Student: The target is a helix-turn-helix domain-containing protein from Ktedonobacterales, possibly just one domain of it. The binder is an antibody Fv.

Target sequence: MSQRRSDVVLAPVMQSGDVPLLLLTITQAAQRLNVSRSLLYDLVLSGEMVSIKIKKARRIPVAELEAFIQKQLQGGKDDE

Starting design: VH: EVKLHQSGAELVNPGASVKISCKAPGYIFNFNRIEWVKQRPGHGLEWIGEILINSGKTNYNEKFKDKATFTADTSSNTAYMQLSSLTSDDSAVYYCAKDAQAYWGQGTTVTVSS VL: DIELTQSPSSMYASLGERVTITCKASQDVDYYLNWFQQKPGKSPKTLIYHTDELQDGVPSRFSGSGSGQDYSLIISSLEFEDMGIYYCLQLNKRPYTFGGGTKLELK

This is the structural model for those sequences.
């Protein structure tokens, strides 16, 4: 019997001006996961962490962090 | 200090195979991706490909798809690269690397006798 | 495959000199550009990842910049220990590819 873990929700990253961020820099995402920036960059390169580009800015949606955590709770293997 | 340890130098005959290991001591994280790189004097560096150790997923440079085979042993946190049907062109130093090349192995010299 | 062209292929520089090494990609690499140093008989040592992010333990005299197809590594004040060969590497599109290297020698 599998448990449902689809509702992992991270607290928003707050900036000056009190508007929660939806998109994170690589540094911010690494901080939220408590991992090194180089490991976060490696996750982006492997495709395990999806990013988007808005003009010149590379950003990681908070939803992708939530999805990544949920995938790790399911045992850390890719499903096929 | 994280260091990748590769297996020792190999002197092999043409047509043989060799298997190189790459071990990362003492990991906290499940997220291991190992890349492999070939270096020959006069030919620069070439990316051979990568393996995600936990899933076994691989991506090969097409140039090496019929030459190199990646495997891994998650219980020992070790990646392997097998090189098959060796020729003199395969004589090189082979490196493994981790975390987008934040860490490199010491290199494994393969010499194919002719 | 994305080709990386480094310039110069070799150079001489004096201690304390500002050194600039360039890497031109055959197509946009979107900031996925690393720099590493290799000394004779040694493993590569990554200096800069993602255009301008300094690797831990690397002296602050190293910096990187660039965008699109054009990237640079800068050593603000050359020290004796900086001699070696410098390479760029693109990580935007597989297969990942390397520049041809820049040999930096003391004048």
């Amino acid at each position: 019997m599998s448990q449902r873990r689809s509702d992992v929700v991270l607290a928003p990253v707050m900036q000056s001006g009190d508007v929660p961020l939806l998109l994170l820099t690589i540094t911010q995402a690494a901080q939220r996961l408590n991992v090194s920036r180089s490991l976060l960059y490696d996750l982006v390169l492997s495709g395990e962490m999806v990013s988007i580009k808005i003009k010149k800015a590379r950003r990681i949606p908070v939803a992708e962090l939530e999805a990544f955590i949920q995938k790790q709770l399911q045992g850390g293997k890719d499903d096929e | 200090e994280v260091k990748l340890h590769q297996s020792g130098a190999e002197l092999v005959n043409p047509g043989a195979s060799v298997k190189i290991s790459c071990k990362a001591p003492g990991y906290i994280f499940n997220f291991n991706r190992i890349e492999w790189v070939k270096q020959r004097p006069g030919h620069g560096l070439e990316w051979i490909g990568e393996i995600l150790i936990n899933s076994g997923k691989t991506n090969y440079n097409e140039k090496f798809k019929d030459k190199a085979t990646f495997t891994a042993d998650t219980s020992s946190n070790t990646a392997y690269m097998q090189l098959s049907s060796l020729t003199s062109d395969d004589s090189a130093v082979y490196y493994c690397a981790k975390d987008a090349q934040a860490y490199w192995g010491q290199g494994t010299t393969v010499t194919v006798s002719s | 495959d994305i080709e990386l062209t480094q310039s110069p292929s070799s150079m001489y520089a004096s201690l304390g000199e500002r050194v600039t090494i360039t890497c031109k990609a055959s197509q946009d690499v979107d900031y996925y550009l690393n720099w590493f140093q290799q000394k004779p008989g040694k493993s590569p040592k990554t200096l800069i990842y993602h255009t301008d992010e300094l690797q831990d333990g690397v002296p602050s005299r190293f910096s990187g910049s660039g965008s699109g197809q054009d990237y640079s590594l800068i050593i603000s004040s050359l020290e004796f220990e900086d001699m070696g060969i410098y390479y760029c590497l693109q990580l935007n599109k597989r297969p990942y590819t390397f520049g041809g290297g820049t040999k930096l020698e003391l004048k």

Where on the target does it sit?

Tutor: Mainly along the helical stretch from Arg37 to Ser46, with nearby loops, strand residues Lys53 and Arg58, and helical Phe68. Numbering is sequential along each chain. Binder residues carry VH or VL; all others are the target's. The structures, and every verdict on whether binding rises, falls or holds, are computed rather than measured.

Student: The starting design is our baseline. What does VH Phe31Asn/VL Leu91Asn do? In CDR-H1, the phenylalanine lies against Leu39, Leu43 and Phe68; in CDR-L3, the leucine meets Tyr41 and Leu45.

Tutor: The calculation has no preference, so the baseline stays. VH Asn31 touches Leu43 and Glu48, and VL Asn91 keeps Leu45. New contacts, including a hydrogen bond from VL His50 to Tyr41, may offset the lost hydrophobic surface.

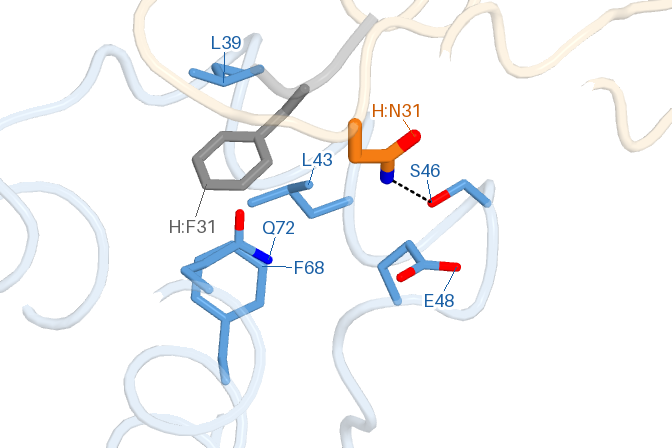
VH Phe31Asn with target Leu39, Leu43, Glu48 and Phe68, showing the old side chain in gray, the new in orange and target residues in blue. Here and below, any dashes link polar atoms that lie close in one sampled model; the text counts only contacts that most of the models share.

Student: And VL Leu33Gly, in CDR-L1? The leucine only grazes Tyr41.

Tutor: It comes out level and is not kept. Glycine is equally marginal, suggesting this side chain offers the target little.

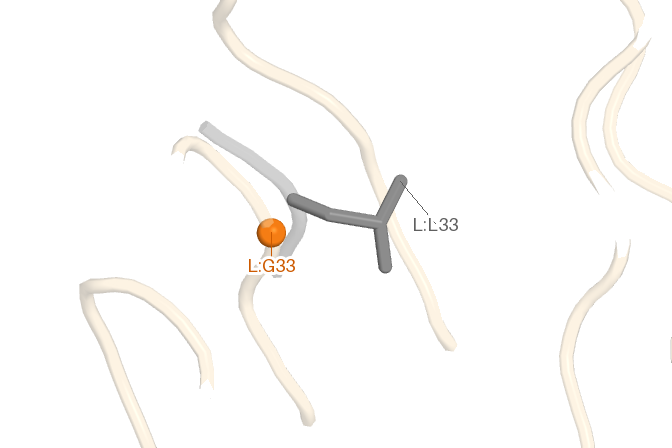
VL Leu33Gly, with no target residue close enough to draw.

Student: What about VL Asp30Tyr? That CDR-L1 aspartate forms salt bridges with Lys53 and Arg58.

Tutor: This candidate is disfavored by the calculation and dropped. It cannot be placed reliably, so its contacts are unknown. Removing a negative charge beside these basic residues is the likely cost.

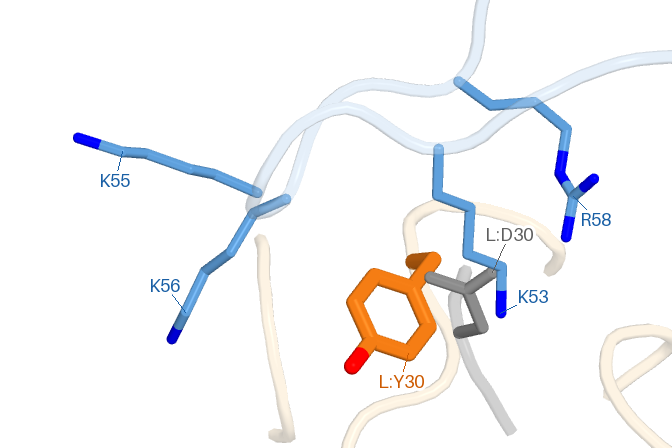
VL Asp30Tyr with target Lys53, Lys55, Lys56 and Arg58.

Student: How does VL Leu54Phe/Arg94Lys fare? The CDR-L2 leucine brushes Arg37, and the CDR-L3 arginine hydrogen-bonds to the backbone of Leu45.

Tutor: Neither favored nor disfavored, so the baseline stands. VL Phe54 makes a backbone hydrogen bond to Arg37, and VL Tyr31 reaches Lys56. However, VL Lys94 finds no lasting partner, and VL Glu53 loses its salt bridge to Arg37. The gains and losses may cancel.

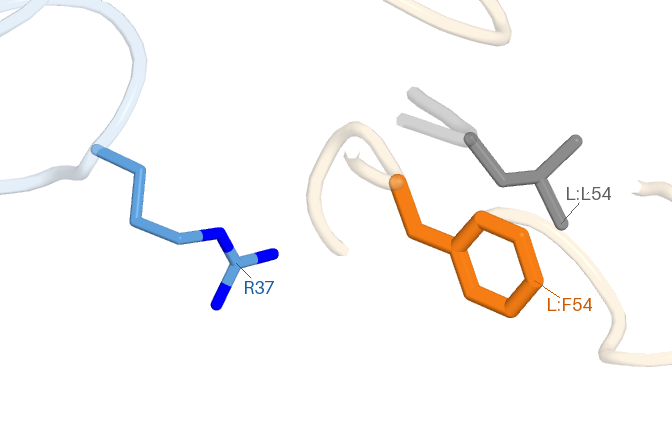
VL Leu54Phe with target Arg37.

Student: Take VH Phe29Leu, in CDR-H1. The ring rests on Val35 and Leu39.

Tutor: The calculation is indifferent, and the phenylalanine stays. Leucine holds no consistent contact, while VL Tyr49 picks up Arg37. The ring's packing seems dispensable here.

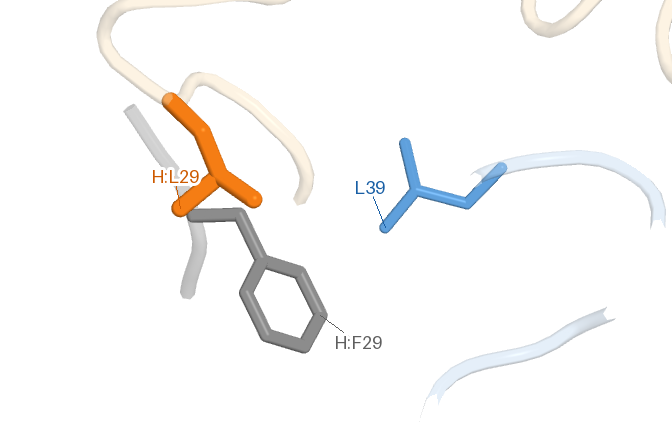
VH Phe29Leu with target Leu39, the old binder superimposed on the new pose.

Student: What of VL Asn34Gln, where the CDR-L1 asparagine hardly reaches Tyr41?

Tutor: Predicted binding is about unchanged, and so is the baseline. The longer amide still only skims Tyr41, apparently adding nothing useful.

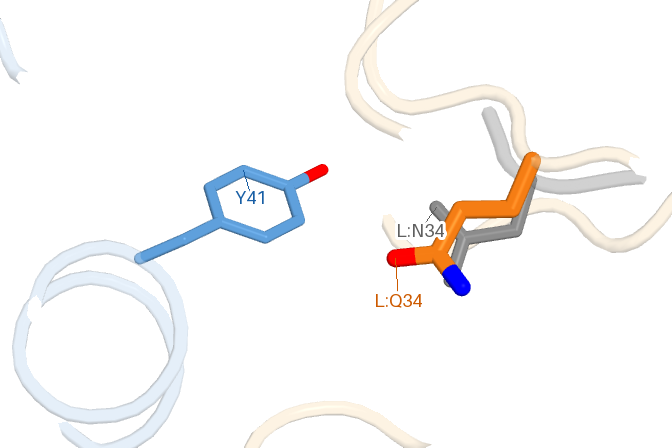
VL Asn34Gln with target Tyr41.

Student: Consider VH Arg33Ser/VL Leu54Pro. The CDR-H1 arginine forms a salt bridge with Asp42, and the leucine lightly touches Arg37.

Tutor: The calculation disfavors the pair, and it is set aside. No dependable pose emerges. Serine cannot supply the charge that complements Asp42, but proline could also distort CDR-L2, so either edit may be responsible.

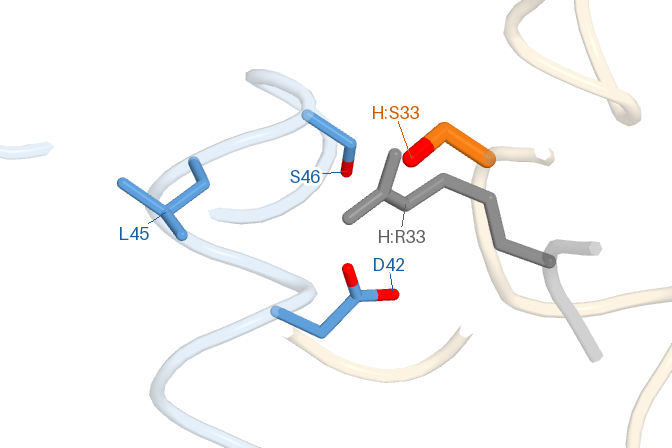
VH Arg33Ser with target Asp42, Leu45 and Ser46.

Student: And VL Asn34Leu/Leu91Trp? The asparagine is at the fringe of Tyr41, while the leucine contacts Tyr41 and Leu45.

Tutor: It ties with the baseline, which remains. The binder shifts, with VL Trp91 against Ser38 and Tyr41 and VL Leu34 making no stable contact. VL Tyr32 and VL Glu53 gain hydrogen bonds to Tyr41, but CDR-H1 loses Val35 and Leu43. The bulky ring may simply trade one set of contacts for another.

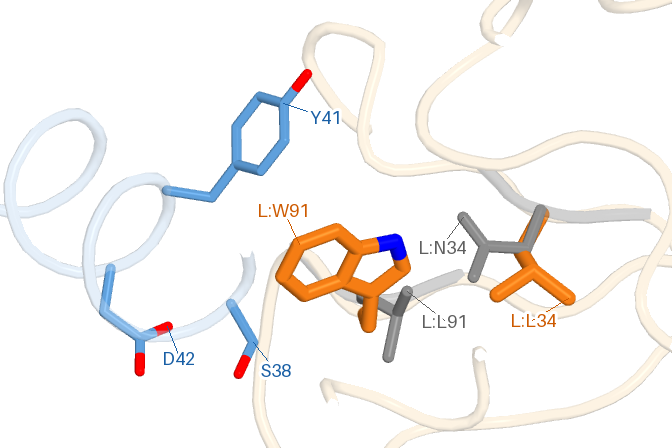
VL Asn34Leu/Leu91Trp with target Ser38, Tyr41 and Asp42, the old binder superimposed on the new pose.

Student: What happens with VH Ala100Ile/VL Tyr49Leu? The CDR-H3 alanine sits against Tyr41 and Asp42, with a backbone hydrogen bond to Asp42. The framework tyrosine lies on Ser38 and Tyr41.

Tutor: That is disfavored and discarded. The pose is too uncertain to read. Branched isoleucine may crowd the helix, or leucine may cover it less well than a flat ring; the pair cannot tell us which.

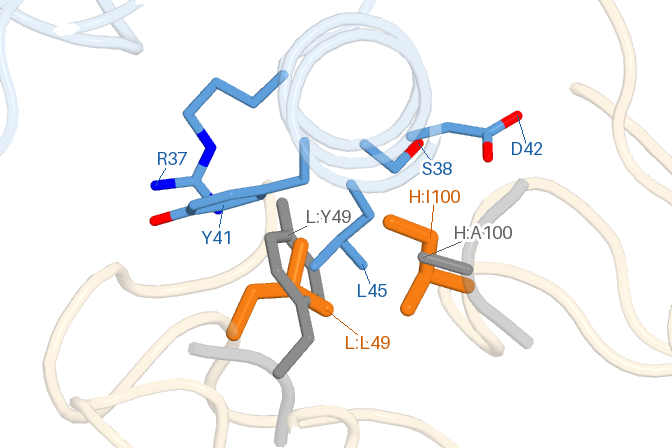
VH Ala100Ile/VL Tyr49Leu with target Arg37, Ser38, Tyr41, Asp42 and Leu45.

Student: How about VH Phe31Tyr/VL Glu53Asp? The phenylalanine touches Leu39, Leu43 and Phe68, and the CDR-L2 glutamate pairs with Arg37.

Tutor: The calculation strongly favors it, and both edits enter the baseline. VH Tyr31 keeps Leu39 and Leu43, gives up Phe68, and adds Asp42, Ser46 and Glu48, hydrogen-bonding to Ser46 and to Asp42, including its backbone. VL Asp53 retains the salt bridge and also nestles against Arg37. Tyrosine plausibly suits this mixed patch by combining a ring with a polar tip, whereas phenylalanine and asparagine each offer only part of that. Still, neither edit is tested alone.

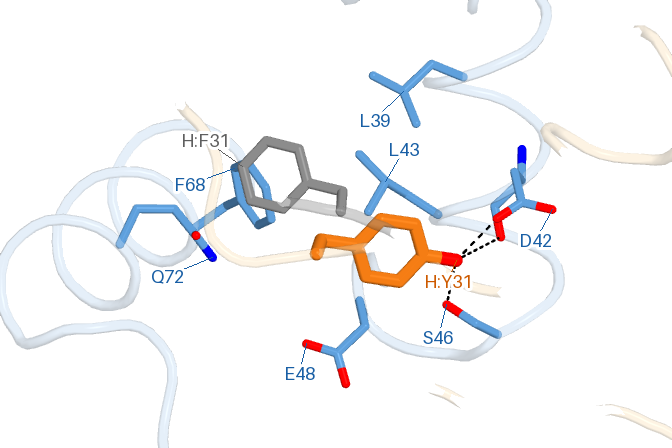
VH Phe31Tyr with target Leu39, Asp42, Leu43, Ser46, Glu48 and Phe68.

Student: What about VL Tyr31Ile, in CDR-L1? In this baseline the tyrosine leans on Lys56.

Tutor: It is disfavored, so the tyrosine stays. Isoleucine loses Lys56, and VL Tyr49 and VL Leu54 lose hydrogen bonds to Arg37, although VL Asp53 gains one to Tyr41. A short, branched side chain may lack the reach needed here.

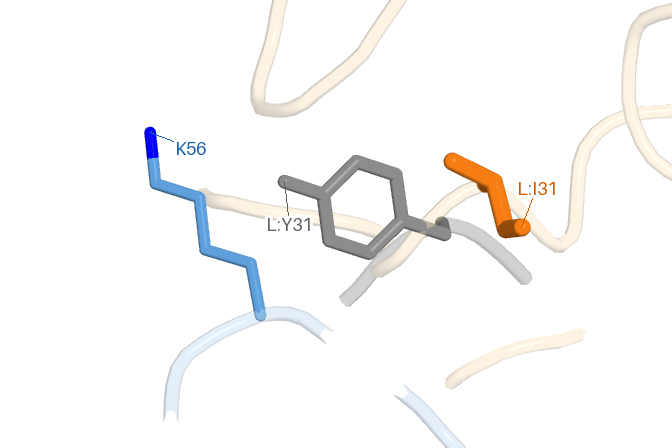
VL Tyr31Ile with target Lys56.

Student: And VH Asp99Ser/Tyr103Ala, both in CDR-H3? The aspartate touches Ser38 and Leu39 but lies near the like-charged Asp42. The tyrosine just skims Ser38.

Tutor: The calculation disfavors this candidate, leaving the baseline as it is. Neither replacement stays in contact. VH Gln101 takes over Ser38 and Leu39, but the backbone hydrogen bonds from VH Ala100 to Asp42 and VH Asn30 to Gln72 disappear. Shrinking both side chains may unsettle the loop, outweighing any relief from repulsion.

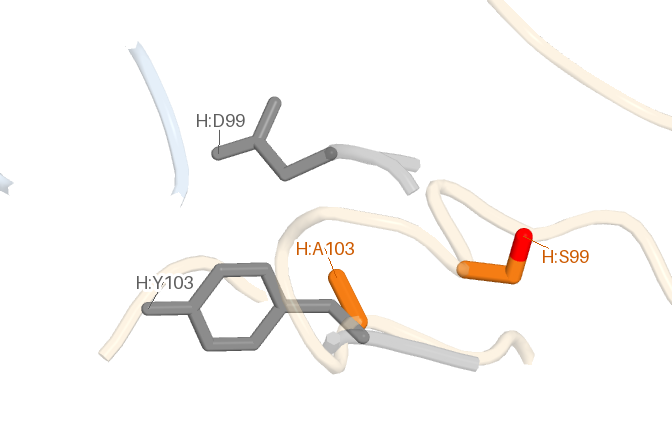
VH Asp99Ser/Tyr103Ala, the old binder superimposed on the new pose, with no target residue close enough to draw.

Student: What does VL Tyr32Phe do? This CDR-L1 ring contacts Tyr41, Leu45 and Arg58, and it hydrogen-bonds to Arg58.

Tutor: It is favored by the calculation and joins the baseline. VL Phe32 lies against Val44, Leu45 and Arg58, without the hydrogen bond. VL Asp53 gains a hydrogen bond to Tyr41, while VL Tyr49 lets go of Arg37. Shedding the hydroxyl probably lets the ring settle onto the hydrophobic Val44 and Leu45.

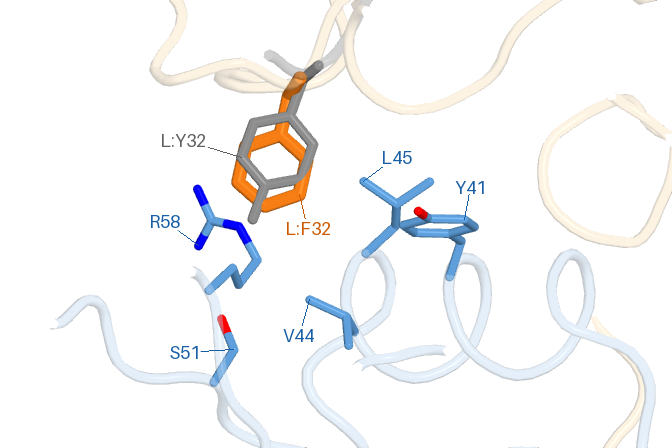
VL Tyr32Phe with target Tyr41, Val44, Leu45 and Arg58.

Student: Take VH Tyr27Asn/Arg33Tyr, in CDR-H1. The tyrosine has no regular target partner, and the arginine bridges to Asp42.

Tutor: The pair is heavily disfavored and is not adopted. The model finds no trustworthy placement. Both candidates lacking VH Arg33 fall behind, which points toward its salt bridge, though each carries another edit. Here, losing the tyrosine could also disturb the loop's shape.

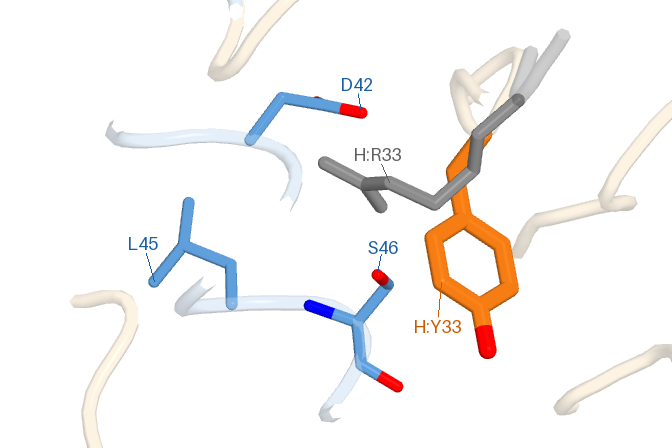
VH Arg33Tyr with target Asp42, Leu45 and Ser46, the variant superimposed on the earlier design's pose.

Student: And VH Asp99Glu/VL Tyr31Met? The aspartate touches Ser38 and Leu39, near Asp42, and the tyrosine now rests against Lys53.

Tutor: The calculation favors it, making it the baseline. VH Glu99 keeps Ser38 and Leu39, hydrogen-bonds to Ser36 and Ser38, and no longer sits close to Asp42. VL Met31 lies along Lys56. Glutamate's extra carbon seems to carry the charge toward the serines, and flexible methionine may reach where isoleucine cannot. Their shares of the gain are unknown.

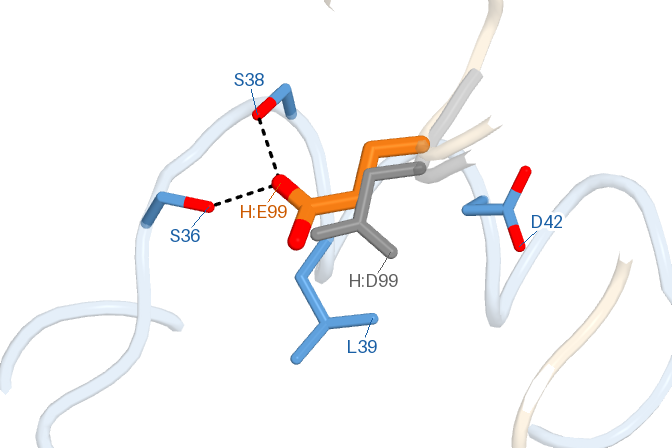
VH Asp99Glu with target Ser36, Ser38, Leu39 and Asp42.

Student: Which design is best overall?

Tutor: That last candidate, carrying VH Phe31Tyr/Asp99Glu and VL Tyr31Met/Tyr32Phe/Glu53Asp. It is strongly favored over the start, although its predicted interface is only moderately confident.

Final design: VH: EVKLHQSGAELVNPGASVKISCKAPGYIFNYNRIEWVKQRPGHGLEWIGEILINSGKTNYNEKFKDKATFTADTSSNTAYMQLSSLTSDDSAVYYCAKEAQAYWGQGTTVTVSS VL: DIELTQSPSSMYASLGERVTITCKASQDVDMFLNWFQQKPGKSPKTLIYHTDDLQDGVPSRFSGSGSGQDYSLIISSLEFEDMGIYYCLQLNKRPYTFGGGTKLELK

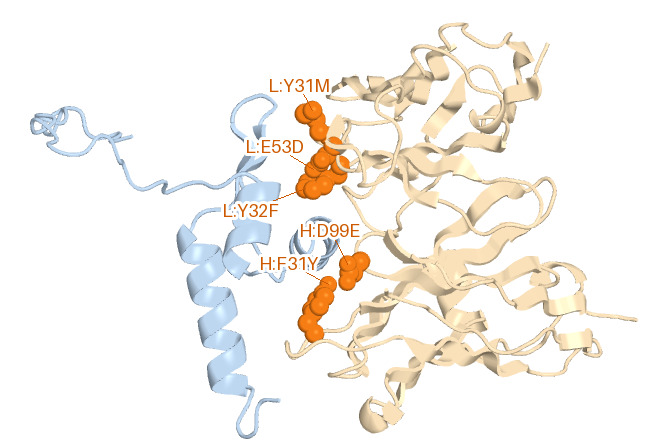
The whole final complex, with the target pale blue, the binder pale orange and side chains that differ from the start as orange spheres.

Student: So what does this target want from a binder?

Tutor: The predictions favor complementary charges: an acid at VL 30 for Lys53 and Arg58, aspartate at VL 53 for Arg37, and arginine at VH 33 for Asp42. They favor tyrosine at VH 31, where hydrophobic and polar residues meet, but phenylalanine at VL 32, against Val44 and Leu45. Longer side chains appear to suit VH 99, where glutamate reaches Ser36 and Ser38, and VL 31, where methionine meets Lys56. VH 29 and VL 33, 34 and 91 tolerate the changes tried.

They argue against removing the charge at VL 30 or VH 33, placing isoleucine at VL 31, shrinking VH 99 and 103 together, or replacing the small VH Ala100 and aromatic VL Tyr49 together. Apart from the preferences at VL 30 and 32 and the isoleucine result, the gains and losses come from paired edits, so the advice for each position is tentative.